Side-chain swaps in a nanobody designed against a bacterial glycosyltransferase

Target sequence: MTYKYPDAVLMIFCKAPIAGQVKTRLTTELTAEQAMQVHIELTYRTLQLATGSNLCPVQLWCTPSTDHPFFTVSAQIWHVNIKRVGFR

Starting nanobody: EVQLVESGGGLVQAGGSLRLFCAASGFSSSDSITAWLRQAPGKRREWVALIFPLGGTLYADSVKDRFTISRDNAKNTVSLQMNSLKPEDTAIYFCARYSYTRPPLWGQGTQVTVSS

A model of the two together, with the target as the first chain:
Amino acid sequence: MTYKYPDAVLMIFCKAPIAGQVKTRLTTELTAEQAMQVHIELTYRTLQLATGSNLCPVQLWCTPSTDHPFFTVSAQIWHVNIKRVGFR
Amino acid sequence: EVQLVESGGGLVQAGGSLRLFCAASGFSSSDSITAWLRQAPGKRREWVALIFPLGGTLYADSVKDRFTISRDNAKNTVSLQMNSLKPEDTAIYFCARYSYTRPPLWGQGTQVTVSS
Repeated sequence: MTYKYPDAVLMIFCKAPIAGQVKTRLTTELTAEQAMQVHIELTYRTLQLATGSNLCPVQLWCTPSTDHPFFTVSAQIWHVNIKRVGFR
Repeated sequence: EVQLVESGGGLVQAGGSLRLFCAASGFSSSDSITAWLRQAPGKRREWVALIFPLGGTLYADSVKDRFTISRDNAKNTVSLQMNSLKPEDTAIYFCARYSYTRPPLWGQGTQVTVSS
């Protein structure tokens, strides 16, 4: 694998996609479920841009934990490492 | 038990077309992400196309403008129209369906072989 900057990392920070807990300022126009779906789609479009750039390895930094199925599936689809924000 | 079943694979000449189908019982395409992935011999499984619950689509650069993912909610199916096929598109194609609250479901895969 050849990256333009192999010694760097690109960190993408992402909250678990739980309805009512993400993109809540959108809920004046959207349901909590729809706002969560927007969150998911934006995350994947960001991942495509980051991984397609071939600049450096990409990491997905997850909160509150890495345990949510969305993160584990996303790591498989995008071939990225997942990390937990703010914990050992 | 909910299952995903892929169909539509086969042998086709370069430049030809195929349409793959992903059908499921019980796991709605309208509130889940459905993804098509492929695995060529000696390579890791790679995503090809995604359709989001709200209808947005995302394509890998290698298939953009040649492949089209679409959804029929009434039949609970997602399809992948593959045009202008190349030998490098030869792979086992898998569908996966997942939501933020459910573990992913994988199909068993369908073989696509593109001869030169």

The site on this gammaproteobacterial target is mostly helical. One stretch presents M36, Q37, I40, E41, Y44, R45 and Q48, another adds V73, I77 and W78, and the loop residues P17, H68 and H79 lie around them. The nanobody meets it with CDR2, CDR3 and part of its framework. Both chains are numbered sequentially, not by an antibody scheme.

Every structure here is computed, and every statement about binding is a prediction from the modelled interface, not a measurement. Each mutant is built on and compared with the working design, meaning the best one so far. All swaps are in the nanobody.

The first mutant, F52S+L58F+Y98G, is expected to reduce affinity sharply. In the starting CDR2, F52 lies against target E41 and Y44, and L58 against target Y44, R45, Q48 and W78. In CDR3, Y98 hydrogen-bonds to target Y44 and also touches V73 and I77. The mutant cannot be placed reliably on the target. Losing two rings around Y44 is a plausible cause, though the swaps cannot be separated.

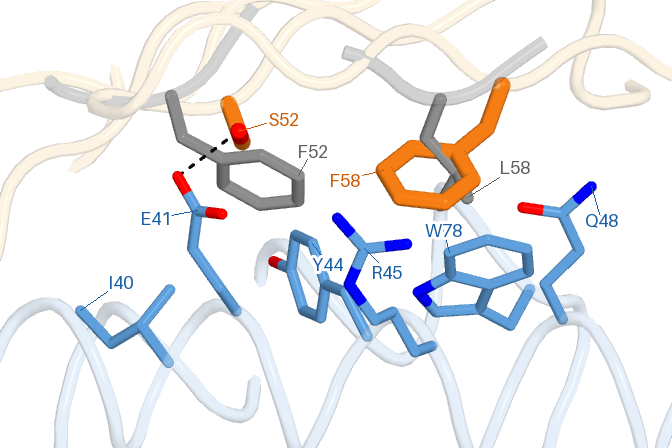
L58F and F52S near target Y44, R45, Q48 and W78, with old side chains in gray, new ones in orange and target residues in blue. In every panel, a dashed line is a polar contact in that particular model; the text follows the consensus of the predictions, so the two can differ.

With F52N+P53Q+Y98F, the modelled interaction gets much weaker. Polar amides replace the F52 ring and the proline that rests on target Q37, while position 98 keeps its ring but loses its hydroxyl. No dependable binding mode emerges to show which change matters.

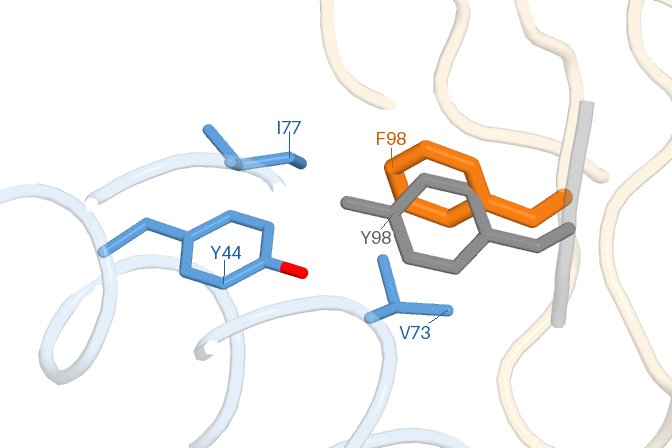
Y98F with target Y44, V73 and I77.

F52G alone is predicted to be strongly deleterious. Removing the side chain that covers target E41 and Y44 is enough to leave the docking uncertain. Glycine may also loosen CDR2, but the simplest inference is that the ring is a central support.

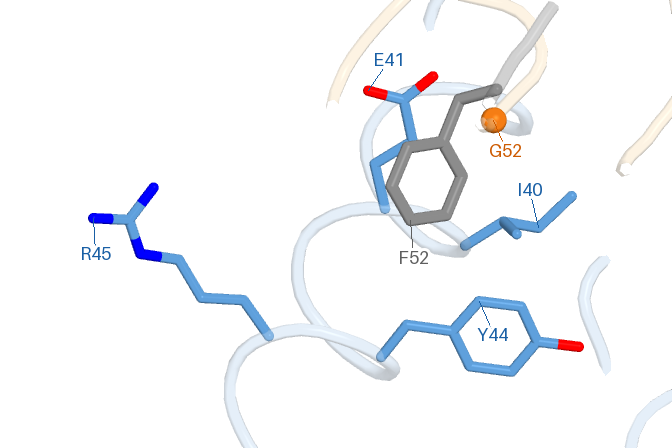
F52G with target I40, E41, Y44 and R45.

T57R is predicted to be neutral. Threonine and arginine both make a backbone hydrogen bond to target R45, a contact that needs no particular side chain. The working design keeps threonine.

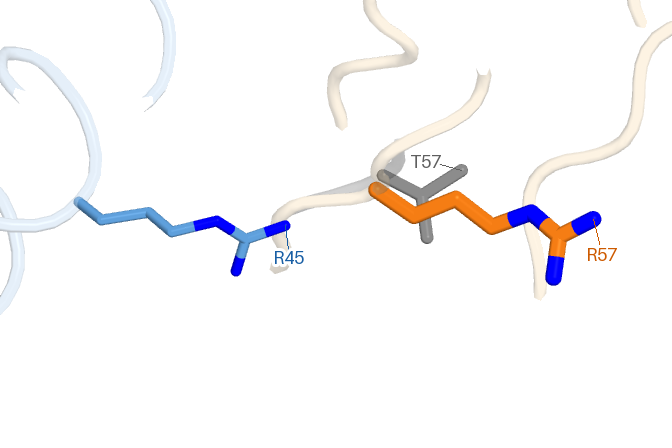
T57R beside target R45.

D31Y+G56R+Y98R is expected to reduce affinity greatly. D31 in CDR1 has no steady contact to lose, and G56 only grazes target E41 and R45. Y98R, however, puts a charge where a ring lay against target Y44, V73 and I77. That looks costly on a hydrophobic patch, but with three swaps and no trustworthy complex it remains a guess.

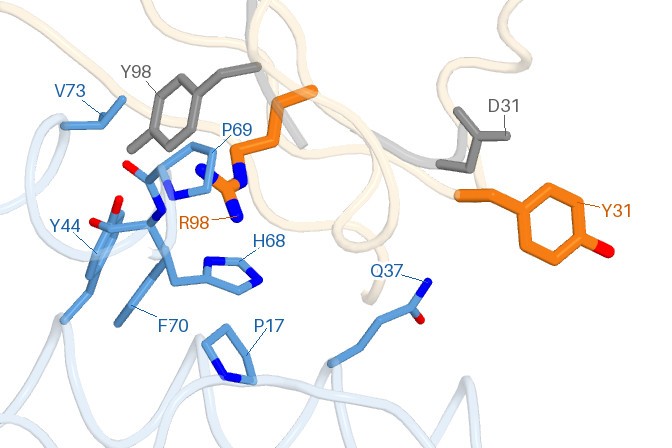
Y98R and D31Y with target residues including Q37, Y44, F70 and V73.

D31G leaves predicted affinity about where it was. The glycine brushes target Q37, and nanobody Y100 picks up packing on target F70. Meanwhile the hydrogen bonds from Y98 to target Y44 and from the Y100 backbone to target H68 disappear. These shifts may offset each other, and the swap is not kept.

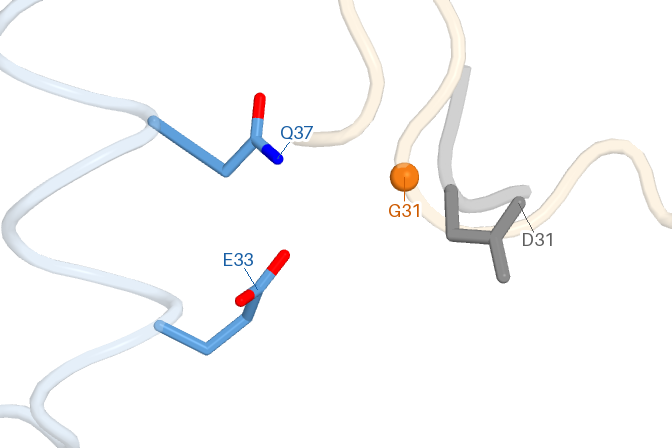
D31G with target E33 and Q37.

P53V is predicted to be beneficial and joins the working design. Valine packs on target Q37 just as proline did, and the Y100 backbone loses its hydrogen bond to target H68, so the contacts do not explain the gain. Freeing the backbone from proline's ring may let CDR2 settle better.

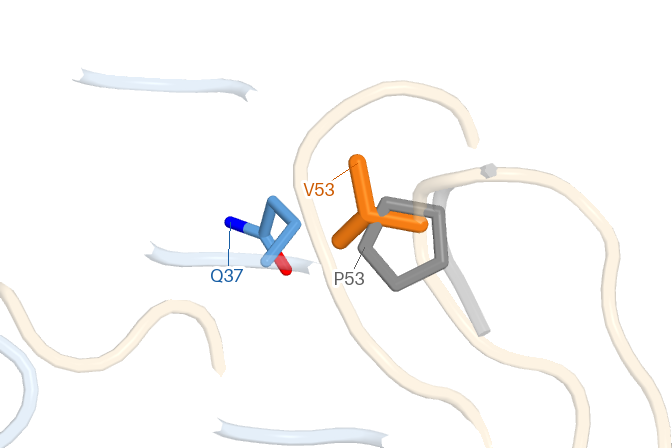
P53V beside target Q37.

F52L makes the modelled interaction far weaker. Leucine is still hydrophobic, yet the nanobody no longer finds a convincing position on the target. Covering target E41 and Y44 apparently takes the broad, flat face of a ring, which a branched chain cannot supply.

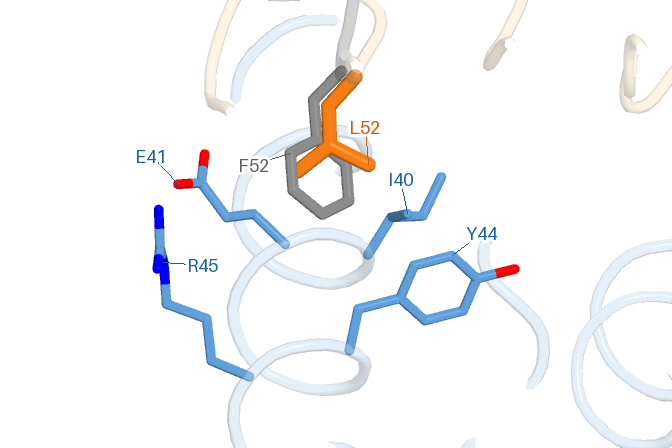
F52L with target I40, E41, Y44 and R45.

Y100T is expected to enhance affinity and is carried forward. In the working design, this CDR3 tyrosine packs against target I40, H68 and F70. Threonine instead sits against target P17, M36 and H68 and restores the backbone hydrogen bond to H68, while nanobody F52 gains contact with target I40. The smaller residue may let the loop approach more closely and leave I40 available to F52.

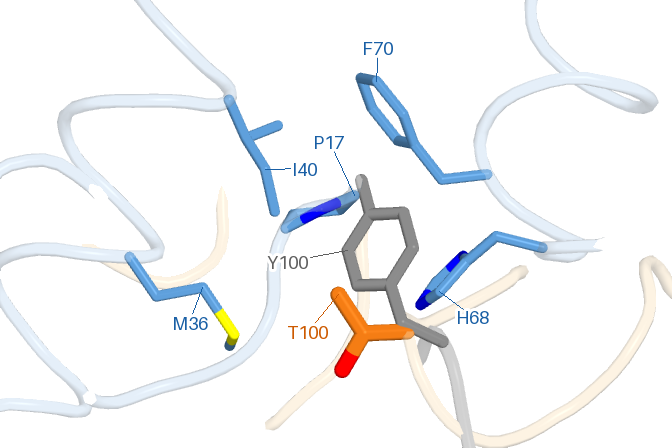
Y100T among target P17, M36, I40, H68 and F70.

F52K is predicted to be highly deleterious. Lysine still reaches target E41 and Y44 and even forms a salt bridge with E41, but it gives up I40 and brings a positive charge near target R45. Nanobody T57 loses its backbone hydrogen bond to that arginine, while nanobody I33 gains contact with target Y44. A salt bridge next to a like charge seems a poor exchange for aromatic packing.

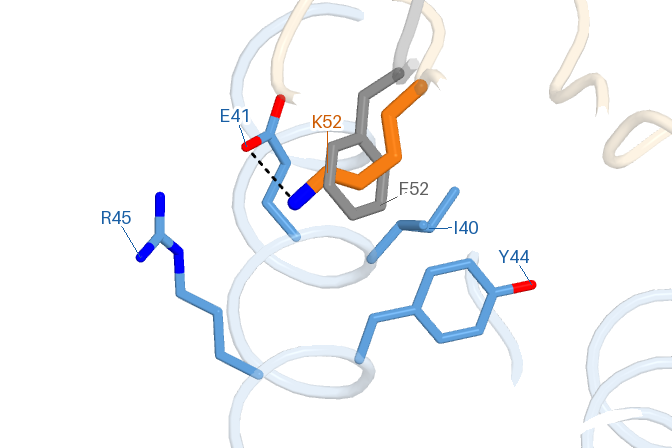
F52K with target I40, E41, Y44 and R45.

For F52G+L54E+Y98F, the modelled interaction gets much weaker, with no credible arrangement of the complex. L54E puts a charge in place of the leucine resting on target Q37, and Y98F removes a hydroxyl. Since F52G was very damaging alone, it could account for the result, so little can be concluded about the other two.

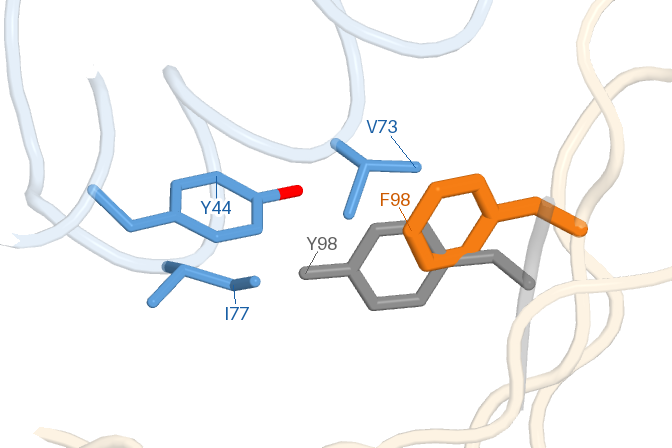
Y98F shown against target Y44, V73 and I77.

D31N+L50I+Y98F is expected to enhance affinity, and all three swaps enter the working design. N31, like the aspartate, makes no steady contact. I50 packs on target Y44 as leucine did. F98 keeps the packing on target Y44, V73 and I77 but cannot hydrogen-bond to Y44, so the hydroxyl is dispensable in this setting. A better hydrophobic fit around Y44 is possible, but the contacts reveal no clear gain and no single swap can take the credit.

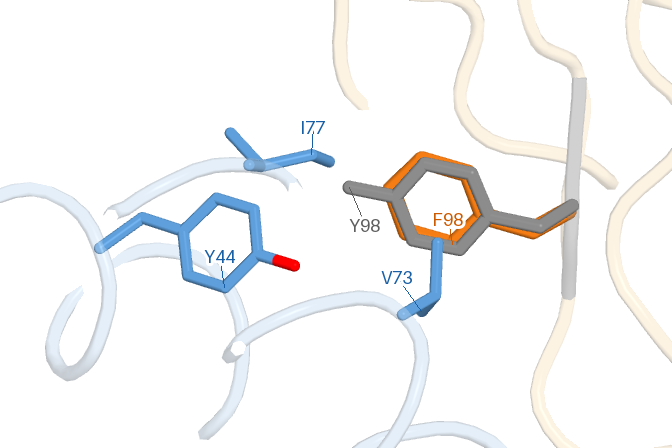
Y98F next to target Y44, V73 and I77.

T57L has essentially no effect on predicted affinity and is left out. Leucine retains the backbone hydrogen bond to target R45, as arginine did, which again suggests that the main chain does the work here.

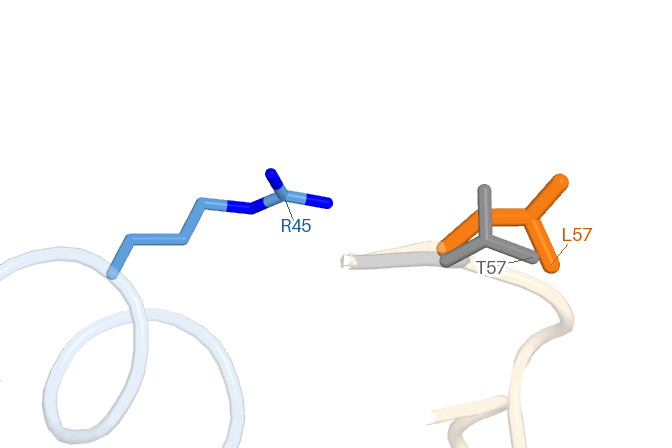
T57L beside target R45.

I50M+F52N+Y59L is expected to reduce affinity severely, and the model offers no reliable placement. I50M puts a more flexible chain against target Y44, and Y59L alters a residue whose backbone hydrogen-bonds to target Q48. F52N removes the ring that covers target I40, E41 and Y44. Given the single swaps at 52, it is the likeliest cause, though it is not isolated here.

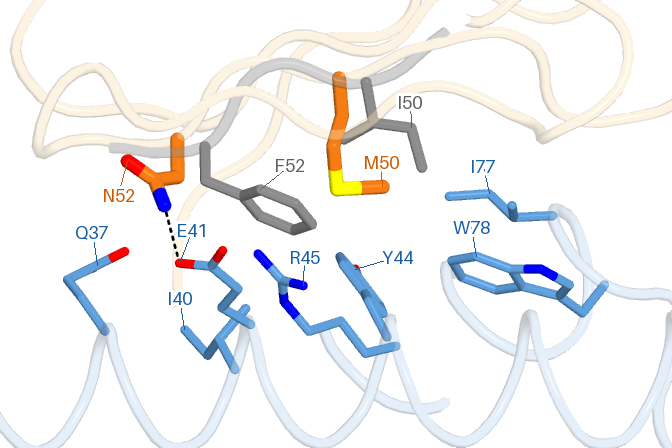
F52N and I50M with target residues including I40, E41, Y44 and W78.

F52Y is predicted to be neutral, so phenylalanine stays. Tyrosine preserves the packing on target I40, E41 and Y44. Nanobody I33 gains contact with target I40, and T57 loses its backbone hydrogen bond to target R45. Set beside glycine, leucine and lysine, this supports the idea that the aromatic ring is what counts.

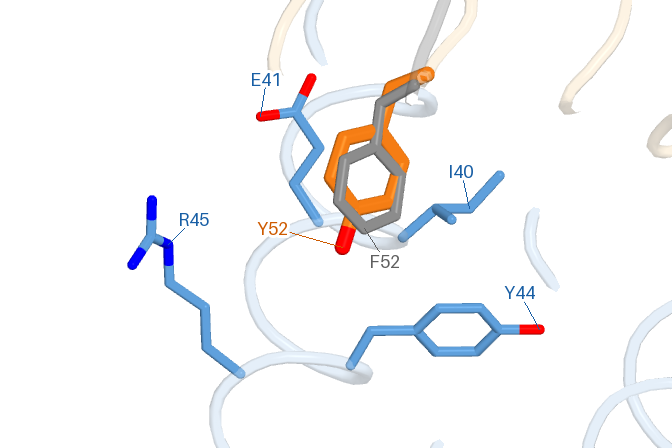
F52Y with target I40, E41, Y44 and R45.

With I33F, the modelled interaction stays about as strong. The CDR1 isoleucine only skims target I40, whereas phenylalanine packs on target I40, Y44, F70 and I77. However, nanobody F98 loses its contact with target Y44. The two rings may compete for the same surface, so the added packing brings no net benefit and the swap is dropped.

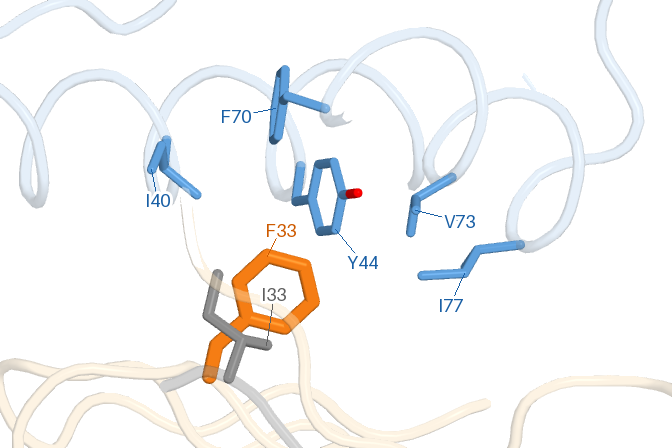
I33F among target I40, Y44, F70, V73 and I77.

G56D+T57K+Y59W is predicted to be neutral and is not adopted. Where glycine hardly met the target, aspartate packs on target E41, at the price of bringing two negative charges together. K57 and W59 keep the backbone hydrogen bonds to target R45 and Q48. Extra packing and repulsion may cancel, although the individual effects are unresolved.

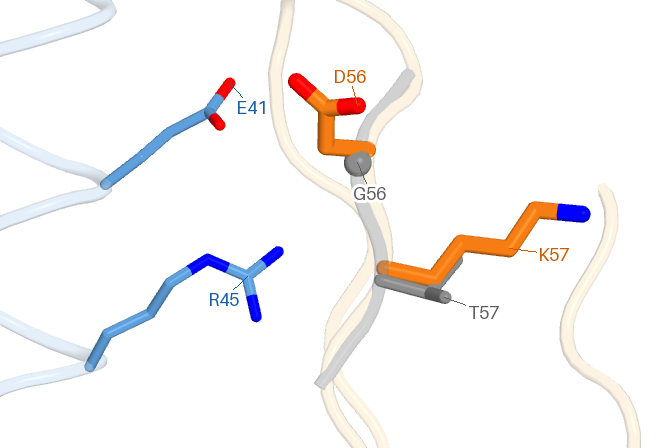
G56D and T57K with target E41 and R45.

The best design overall carries D31N+L50I+P53V+Y98F+Y100T. It is predicted to bind far better than the start, with moderate confidence in the modelled interface.

Final nanobody: EVQLVESGGGLVQAGGSLRLFCAASGFSSSNSITAWLRQAPGKRREWVAIIFVLGGTLYADSVKDRFTISRDNAKNTVSLQMNSLKPEDTAIYFCARFSTTRPPLWGQGTQVTVSS

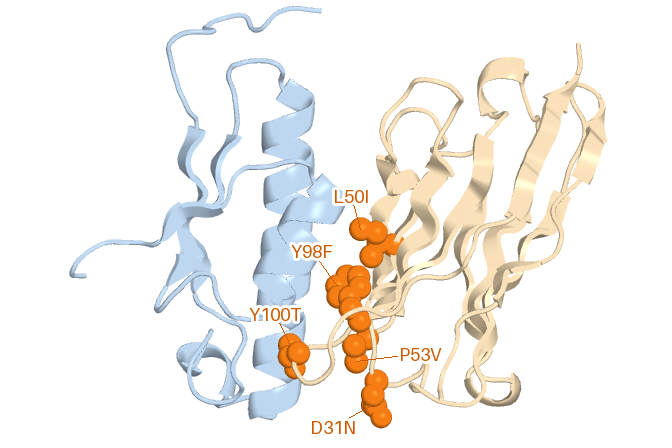
The final complex, with the target in pale blue, the nanobody in pale orange and the side chains that differ from the start as orange spheres.

For this target, the predictions favor a hydrophobic cluster around its Y44, built from nanobody I50, F52, L58 and F98. Position 52 is the clearest requirement: phenylalanine or tyrosine, lying across target I40, E41 and Y44. Position 98 does well with a ring over target V73 and I77, and its hydroxyl is optional. Valine is preferred to proline at 53, where it joins L54 against target Q37. Threonine is preferred to tyrosine at 100, where it ends up against target P17 and M36, although its contacts with H68 do not persist in the final model.

Nanobody positions 57 and 59 hydrogen-bond through their backbones to target R45 and Q48, and 57 in particular accepts varied side chains. The framework also contributes, with nanobody W47 on target Q48, I77 and W78 and nanobody R44 and R45 at target H79, but no mutant tests those positions. Above all, the predictions argue against a non-aromatic residue at 52, even one that offers a salt bridge. They also show no advantage in adding a ring at 33 beside a surface that F98 already covers.